Target, dUTP diphosphatase: MTKVLKLHADAVIPAIANPGDAGLDLTAIEPVVIKPGCQANIRTGLAFGLPEGTVGLIWPRSKLAAKYGLDVMAGVVDQGYTGEVMVNLINHSDRTIELFKGDKVAQMLIQPVYSSMFDLEVVDSLEETQRGTSGINDTEMRLRN

Starting minibinder, 66 residues: DVEEFRRLMMEDPDAGVAFARQMKAENPDYHAQVDLYDENGKRYAEVSLEEDAIVIVIWDPDLLNR

Backbone model:
């Protein structure tokens, strides 16, 4: 169960707006102006008690990203973080953007993570898989050209 | 009313924002996009009432002193 704490009278508790929505809405408690190529930290006035074995992932809202060029930076909220959640937006557009108090400026996914898998074993080789080493610079891409 | 939204945003942005949010609360399908003009009639901004946000796009960096 996720716990939420209001740190500010103007903070907005995220609601489950639609069945199947992946993220919790993060709402600005104050206006913000972001010049082209600049970034700003936006206060939500909220702190979260994340469930054990989870992480908060802050993601852009599609309209703000696709139409206005606003993207999220520094989006990882560790389970142990109980301070105010900030939304950092960078403005990739060529125009100054202003957002207002009450705007939904991002969303946060709460994702299970395998924290016990951070005990690393250093190896000198990996077992072969069907995928293998295929990727951006893989041999399969070269052969198809 | 789109013209009332434009007038309020130009005269008192806080009042314009309050007007837009009230309209959206009363009618979730309410949408507005309006241009704002300076004292010389030059367009300096576009205000959009999106589903989840009120967004101003500003064309002139010197207008940051509003």
């Amino acid at each position: 169960m996720t716990k939420v704490l209001k740190l500010h009278a103007d903070a907005v508790i995220p609601a489950i707006a639609n069945p199947g929505d992946a993220g919790l809405d993060l709402t600005a408690i104050e206006p913000v102006v972001i010049k082209p190529g600049c970034q700003a930290n936006i206060r939500t006035g909220l702190a979260f008690g994340l469930p054990e074995g989870t992480v908060g992932l802050i993601w852009p809202r599609s309209k703000l990203a696709a139409k206005y060029g606003l993207d999220v930076m520094a989006g990882v909220v560790d389970q142990g973080y109980t301070g105010e959640v900030m939304v950092n937006l960078i403005n990739h557009s060529d125009r100054t953007i202003e957002l207002f108090k009450g705007d939904k400026v991002a969303q946060m996914l709460i994702q299970p993570v395998y924290s016990s898998m951070f005990d690393l074993e250093v190896v000198d080789s990996l077992e072969e898989t069907q995928r293998g080493t295929s990727g951006i610079n893989d041999t399969e891409m070269r052969l198809r050209n | 009313d789109v013209e009332e939204f434009r007038r309020l945003m130009m005269e008192d942005p806080d009042a314009g924002v309050a007007f837009a949010r009230q309209m959206k609360a009363e009618n979730p399908d309410y949408h507005a996009q309006v241009d704002l003009y300076d004292e010389n009639g030059k367009r300096y901004a576009e205000v959009s009432l999106e589903e989840d946000a009120i967004v101003i796009v500003i064309w002139d960096p010197d207008l940051l002193n509003r």

The site spans target residues R95 to K104, which include a short strand from I97 to L99, along with loop residue R61 and the helical residues K63, L64, K67 and Y68. In the starting design, the binder's third strand lies along this strand, with backbone hydrogen bonds from binder I56 to target E98 and from binder I58 to target T96. Binder E50 and D52 face basic target side chains, while V17 and R21 of the binder's second helix meet target F100 to D103. All structures and outcomes here are computed, and none has been tested by experiment. Each design is compared with its parent, the best design up to that point.

## Design 1: W59Y

W59Y, in the binder's third strand, ranks about level with the parent, which is retained. Tryptophan and tyrosine both rest against target R95. Either ring offers a flat face to an arginine side chain, so the larger one seems to bring no advantage here.

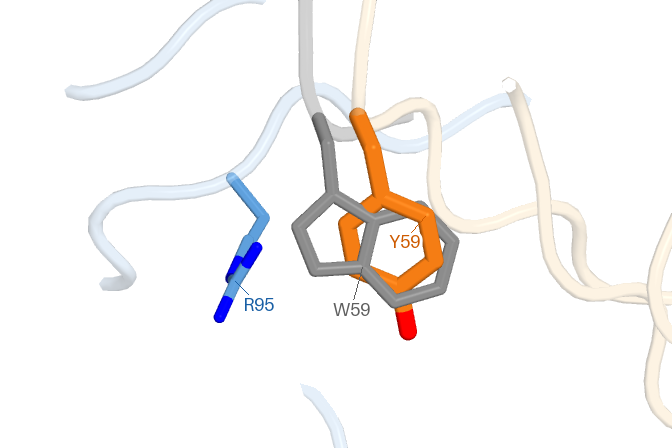
W59Y beside target R95, with the old side chain in gray, the new one in orange and target residues in blue. Each close-up shows one of several predicted models, with close polar atoms joined by dashes; only those that persist from model to model count as bonds in the text.

## Design 2: M9K

M9K, in the first helix, ranks lower. The methionine only grazes target F100, and the lysine makes no lasting contact with the target. Binder R21 also loses its salt bridge to target D103 and its contact with G102. A charge at position 9 may disturb how the helices sit against this loop.

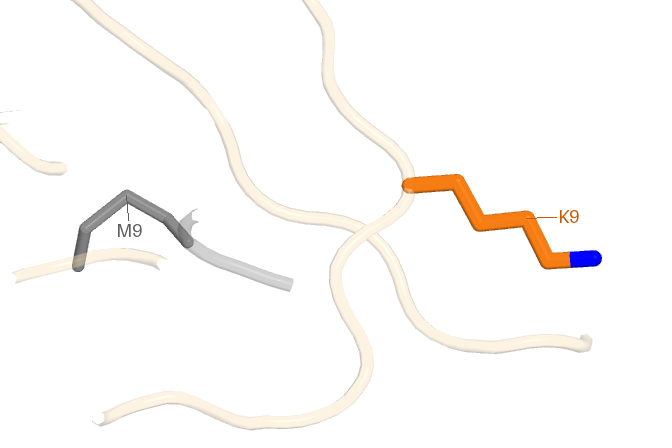
M9K, with the old binder overlaid on the new pose and no target residue near enough to draw.

## Design 3: Q33Y

With Q33Y in the first strand, the binder is predicted to bind more weakly. The glutamine brushes target K67, whereas the tyrosine finds no steady partner. Binder M9 gains a contact with target F100, and these small changes do not readily explain the decline.

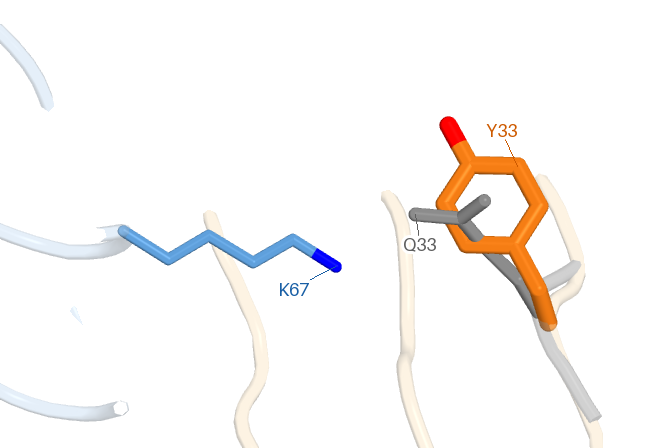
Q33Y, shown with target K67.

## Design 4: V55I

The third-strand mutation V55I ranks below the parent. Valine sits against target Y68 and L99, and isoleucine keeps these contacts while also reaching target L64. However, binder V57 loses touch with target I97. The extra carbon may push the neighboring stretch of strand away, offsetting the added hydrophobic contact.

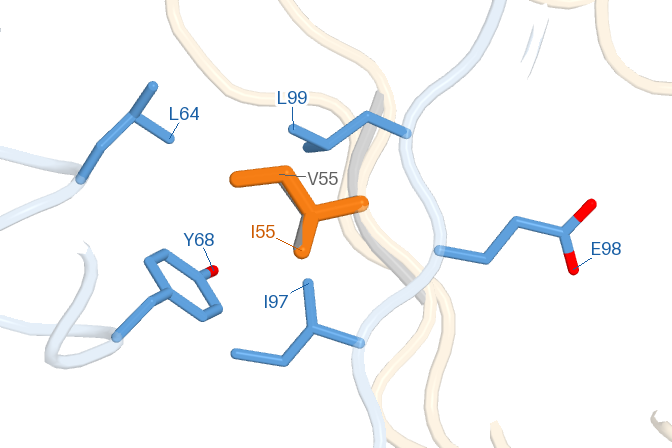
V55I among target L64, Y68, I97, E98 and L99.

## Design 5: D52W

D52W, in the loop before the third strand, weakens predicted binding. The aspartate forms salt bridges with target R61 and K104. Tryptophan still touches those residues, keeps the backbone hydrogen bond to K104 and spreads onto target K63, L64 and Y68, but it cannot form the salt bridges. In this basic region, charge pairing appears to matter more than covering additional surface.

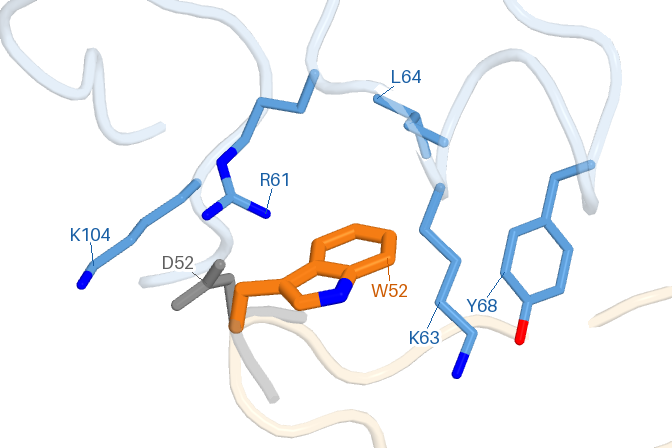
D52W with target R61, K63, L64, Y68 and K104.

## Design 6: A53P

A53P, at the start of the third strand, ranks lower. Alanine lies against target D103, while proline only skims D103 and K104. The adjacent binder D52 loses its backbone hydrogen bond and salt bridge to target K104, and binder V57 loses contact with target I97. Proline restricts backbone geometry and has no amide hydrogen, so it probably distorts the entry into the strand.

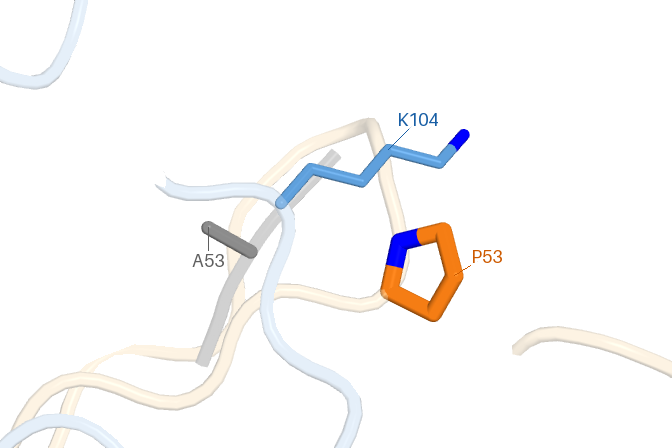
A53P near target K104, with the old binder overlaid on the new pose.

## Design 7: I54R

The design carrying I54R in the third strand is predicted to bind more weakly than the parent. Isoleucine contacts target F100, and its backbone hydrogen-bonds to D103. With arginine the pose shifts: residue 54 meets target L64, D103 and K104 and hydrogen-bonds to the K104 backbone, while binder V55 takes over the contacts with F100 and D103.

Binder E51 gains a salt bridge to target K63, but binder S48 loses its hydrogen bond to target Y68, and binder D52 loses its packing against target R61 and its backbone bond to K104. The new arginine also lies close to target R61, and repulsion between these positive charges is a plausible cost.

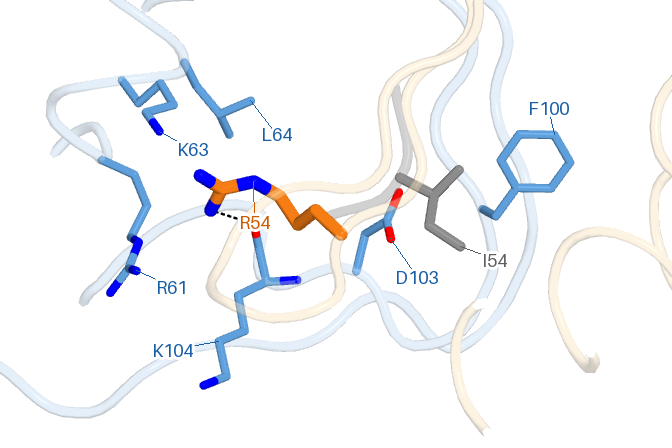
I54R with target R61, K63, L64, F100, D103 and K104.

## Design 8: E50Y

E50Y, in the second strand, ranks far lower. In the parent, the glutamate forms salt bridges with target K63 and K67 and a hydrogen bond with Y68. The tyrosine variant cannot be placed on the target with confidence, so its contacts are unknown. The size of the drop suggests that the acidic group helps anchor the binder to the target helix.

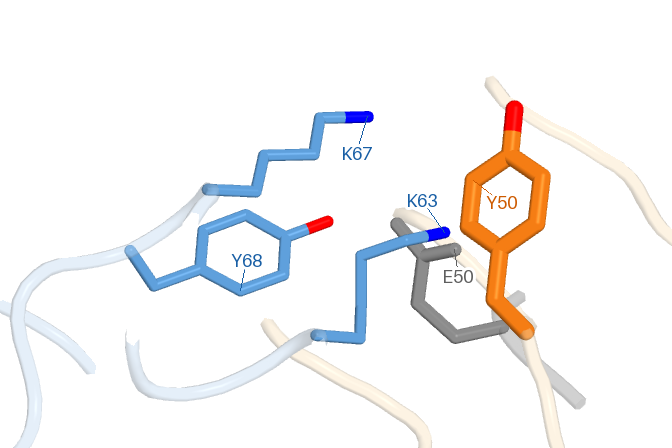
E50Y, shown with target K63, K67 and Y68.

## Design 9: V55E

V55E, in the third strand, is predicted to bind much more weakly. The valine's contacts with target Y68 and L99 are largely nonpolar, and the glutamate variant yields no reliable binding arrangement. Burying a carboxylate there would probably be costly, despite the lysines nearby. Together with V55I, this suggests that the spot is selective for both size and hydrophobicity.

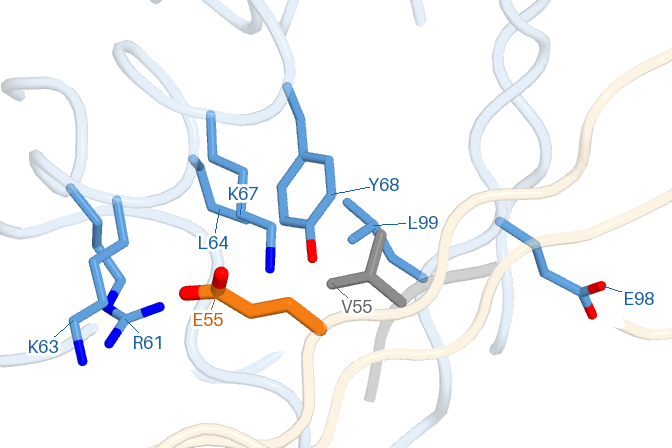
V55E with target R61, K63, L64, K67, Y68, E98 and L99.

## Design 10: I56V

I56V, in the third strand, ranks higher and becomes the parent. Like isoleucine, valine forms a backbone hydrogen bond with target E98 and lies against E98 and F100. The unchanged contacts do not explain the gain. One possibility is that the smaller side chain, still β-branched and well suited to a strand, fits more easily.

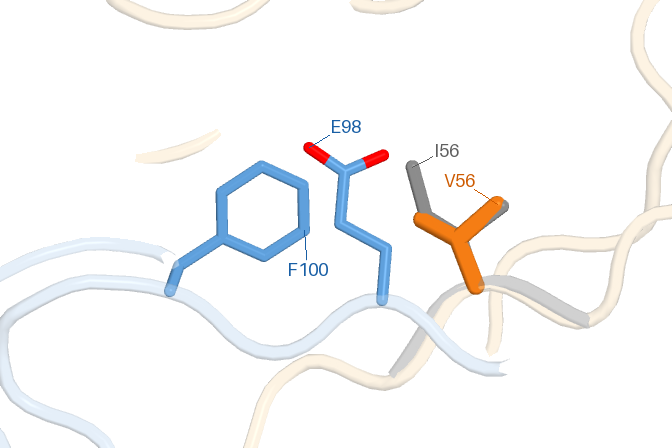
I56V against target E98 and F100.

## Design 11: I58M

Adding I58M, farther along the third strand, leaves the ranking essentially unchanged, and the mutation is not kept. Methionine preserves the backbone hydrogen bond and packing with target T96, although binder V57 loses contact with target I97. Since the hydrogen bond comes from the main chain, it can plausibly accommodate either side chain.

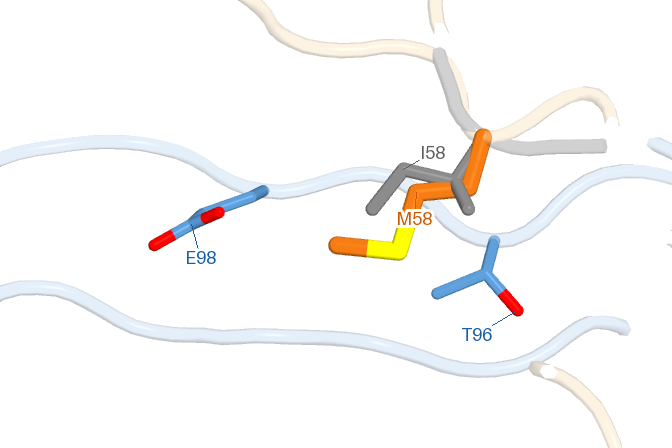
I58M beside target T96 and E98.

## Design 12: E50F

E50F, in the second strand, ranks far below the parent. Phenylalanine fits against target K63, L64 and Y68, but the glutamate's salt bridges to K63 and K67 and its hydrogen bond to Y68 are gone. As with E50Y, an aromatic ring seems a poor replacement for a negative charge beside these lysines.

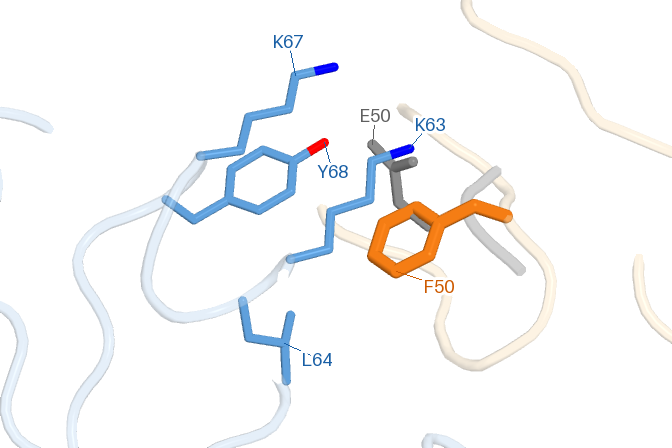
E50F with target K63, L64, K67 and Y68.

## Design 13: R66N

R66N, at the binder's C-terminus, makes little difference to predicted binding and is not carried forward. The parent's arginine forms a salt bridge with target E98, while asparagine has no persistent target contact. A charge pair at a chain end is often mobile and exposed to water, which may be why its loss costs so little.

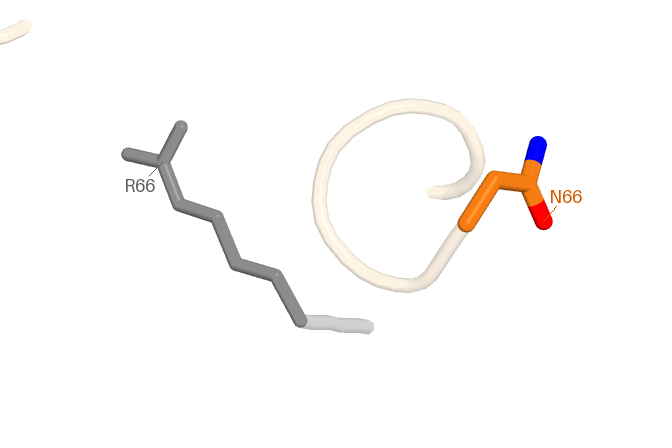
R66N, with the old binder overlaid on the new pose and no target residue within drawing range.

## Design 14: R66K

R66K also ranks about the same as the parent, which stays in place. Lysine retains the terminal positive charge but not the salt bridge to target E98, and it settles on no other partner. Both mutations at this position suggest that the pairing is dispensable.

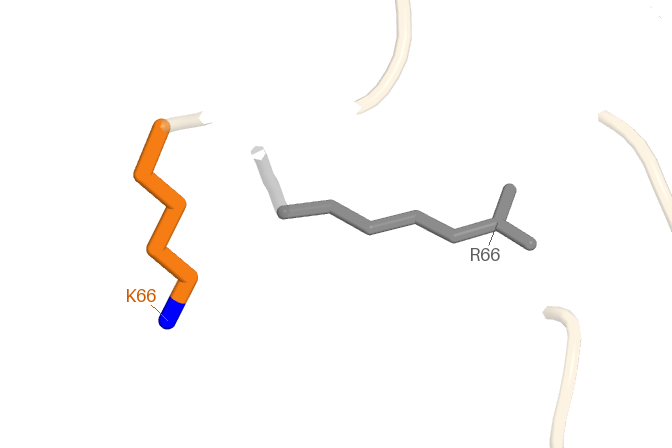
R66K, with the old binder overlaid on the new pose and no target residue close enough to show.

## Design 15: I54N

With I54N in the third strand, the binder is predicted to bind more tightly, and this design becomes the parent. The pose shifts. Whereas isoleucine contacts target F100 and makes a backbone hydrogen bond to D103, asparagine lies against D103 and K104 and hydrogen-bonds to the K104 backbone. Binder V55 inherits the former contacts of I54, and binder V56 moves onto target Y68, so the strand has slid along the target by a residue. Binder S48 gives up its hydrogen bond to target Y68, and binder D52 lets go of target K104.

I54R produces a similar shift yet ranks lower, so the shift alone is unlikely to account for the gain. Asparagine may succeed because it makes the polar contact without bringing a long, positive side chain near target R61. The comparison is imperfect, since only the asparagine variant also carries I56V.

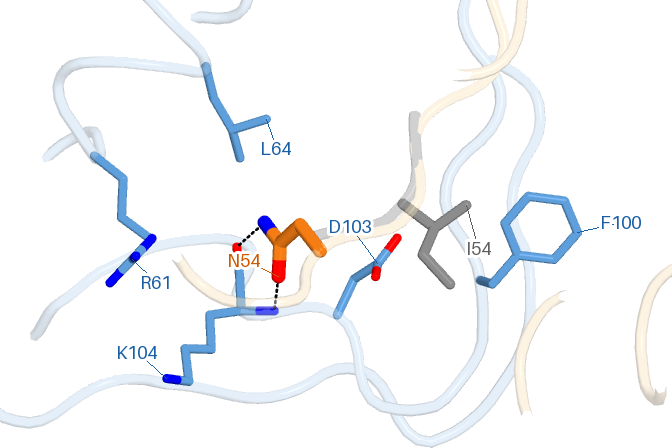
I54N with target R61, L64, F100, D103 and K104.

## Design 16: D52Y

The loop mutation D52Y ranks lower than the new parent. Tyrosine stays in contact with target R61 but loses the aspartate's salt bridge to it, and a new contact between binder W59 and target E98 does not compensate. As with D52W, the result points to a preference for an acid here, which holds in the shifted pose too.

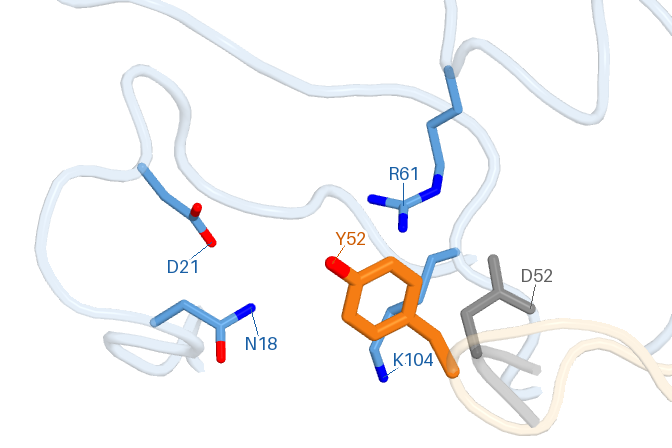
D52Y with target N18, D21, R61 and K104.

## Design 17: P61K

P61K, in the loop after the third strand, ranks on a par with the parent and is not adopted. Proline touches target R95. Lysine keeps that contact and adds a salt bridge to target D94. As at binder position 66, a charge pair at the edge of the interface appears to contribute little.

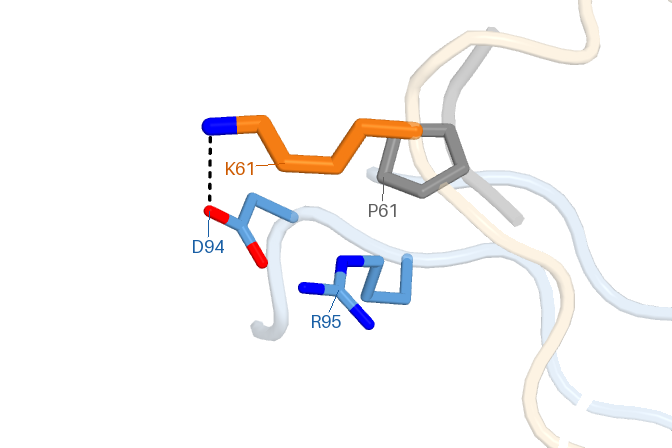
P61K beside target D94 and R95.

## Final design and target preferences

The best design overall is design 15, which carries I56V and I54N. It ranks far higher than the starting design, and its interface is predicted with confidence.

Final sequence: DVEEFRRLMMEDPDAGVAFARQMKAENPDYHAQVDLYDENGKRYAEVSLEEDANVVVIWDPDLLNR

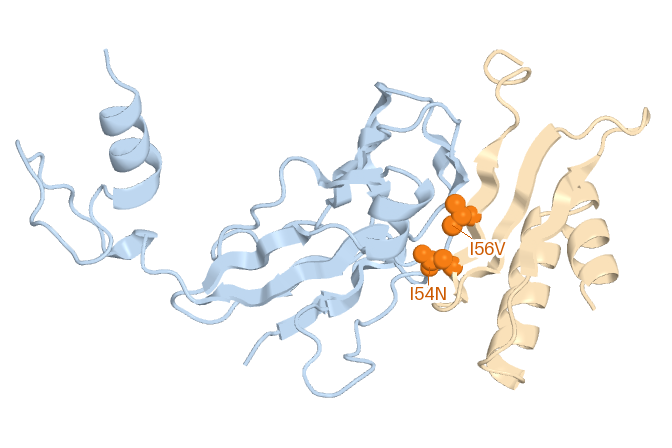
The final complex, with the target in pale blue, the binder in pale orange and the side chains that differ from the start as orange spheres.

The predictions favor a binder strand paired with the target's backbone. In the final pose, binder V55, V57 and W59 make backbone hydrogen bonds with target D103, E98 and T96, respectively. Hydrophobic side chains line this pairing: binder V56 meets target Y68 and L99, binder I58 meets Y68, R95 and I97, and binder M9, V17, V55 and V57 gather around target F100. Valine is the best residue tried at binder positions 55 and 56, although both were varied only before the strand shifted. At position 54, a small, neutral polar side chain that can hydrogen-bond to the backbone of target K104 is preferred.

The predictions also favor acids opposite the target's basic patch, above all binder E50 against K63, K67 and Y68, followed by binder D52 against R61. Binder R21 supplies the complementary charge for target D103. They disfavor aromatic replacements for these acids, proline at the entry to the strand, a positive charge near target R61, and charged residues in place of binder M9 or V55. The mutations tried at binder positions 58, 59, 61 and 66 are tolerated but bring no predicted gain.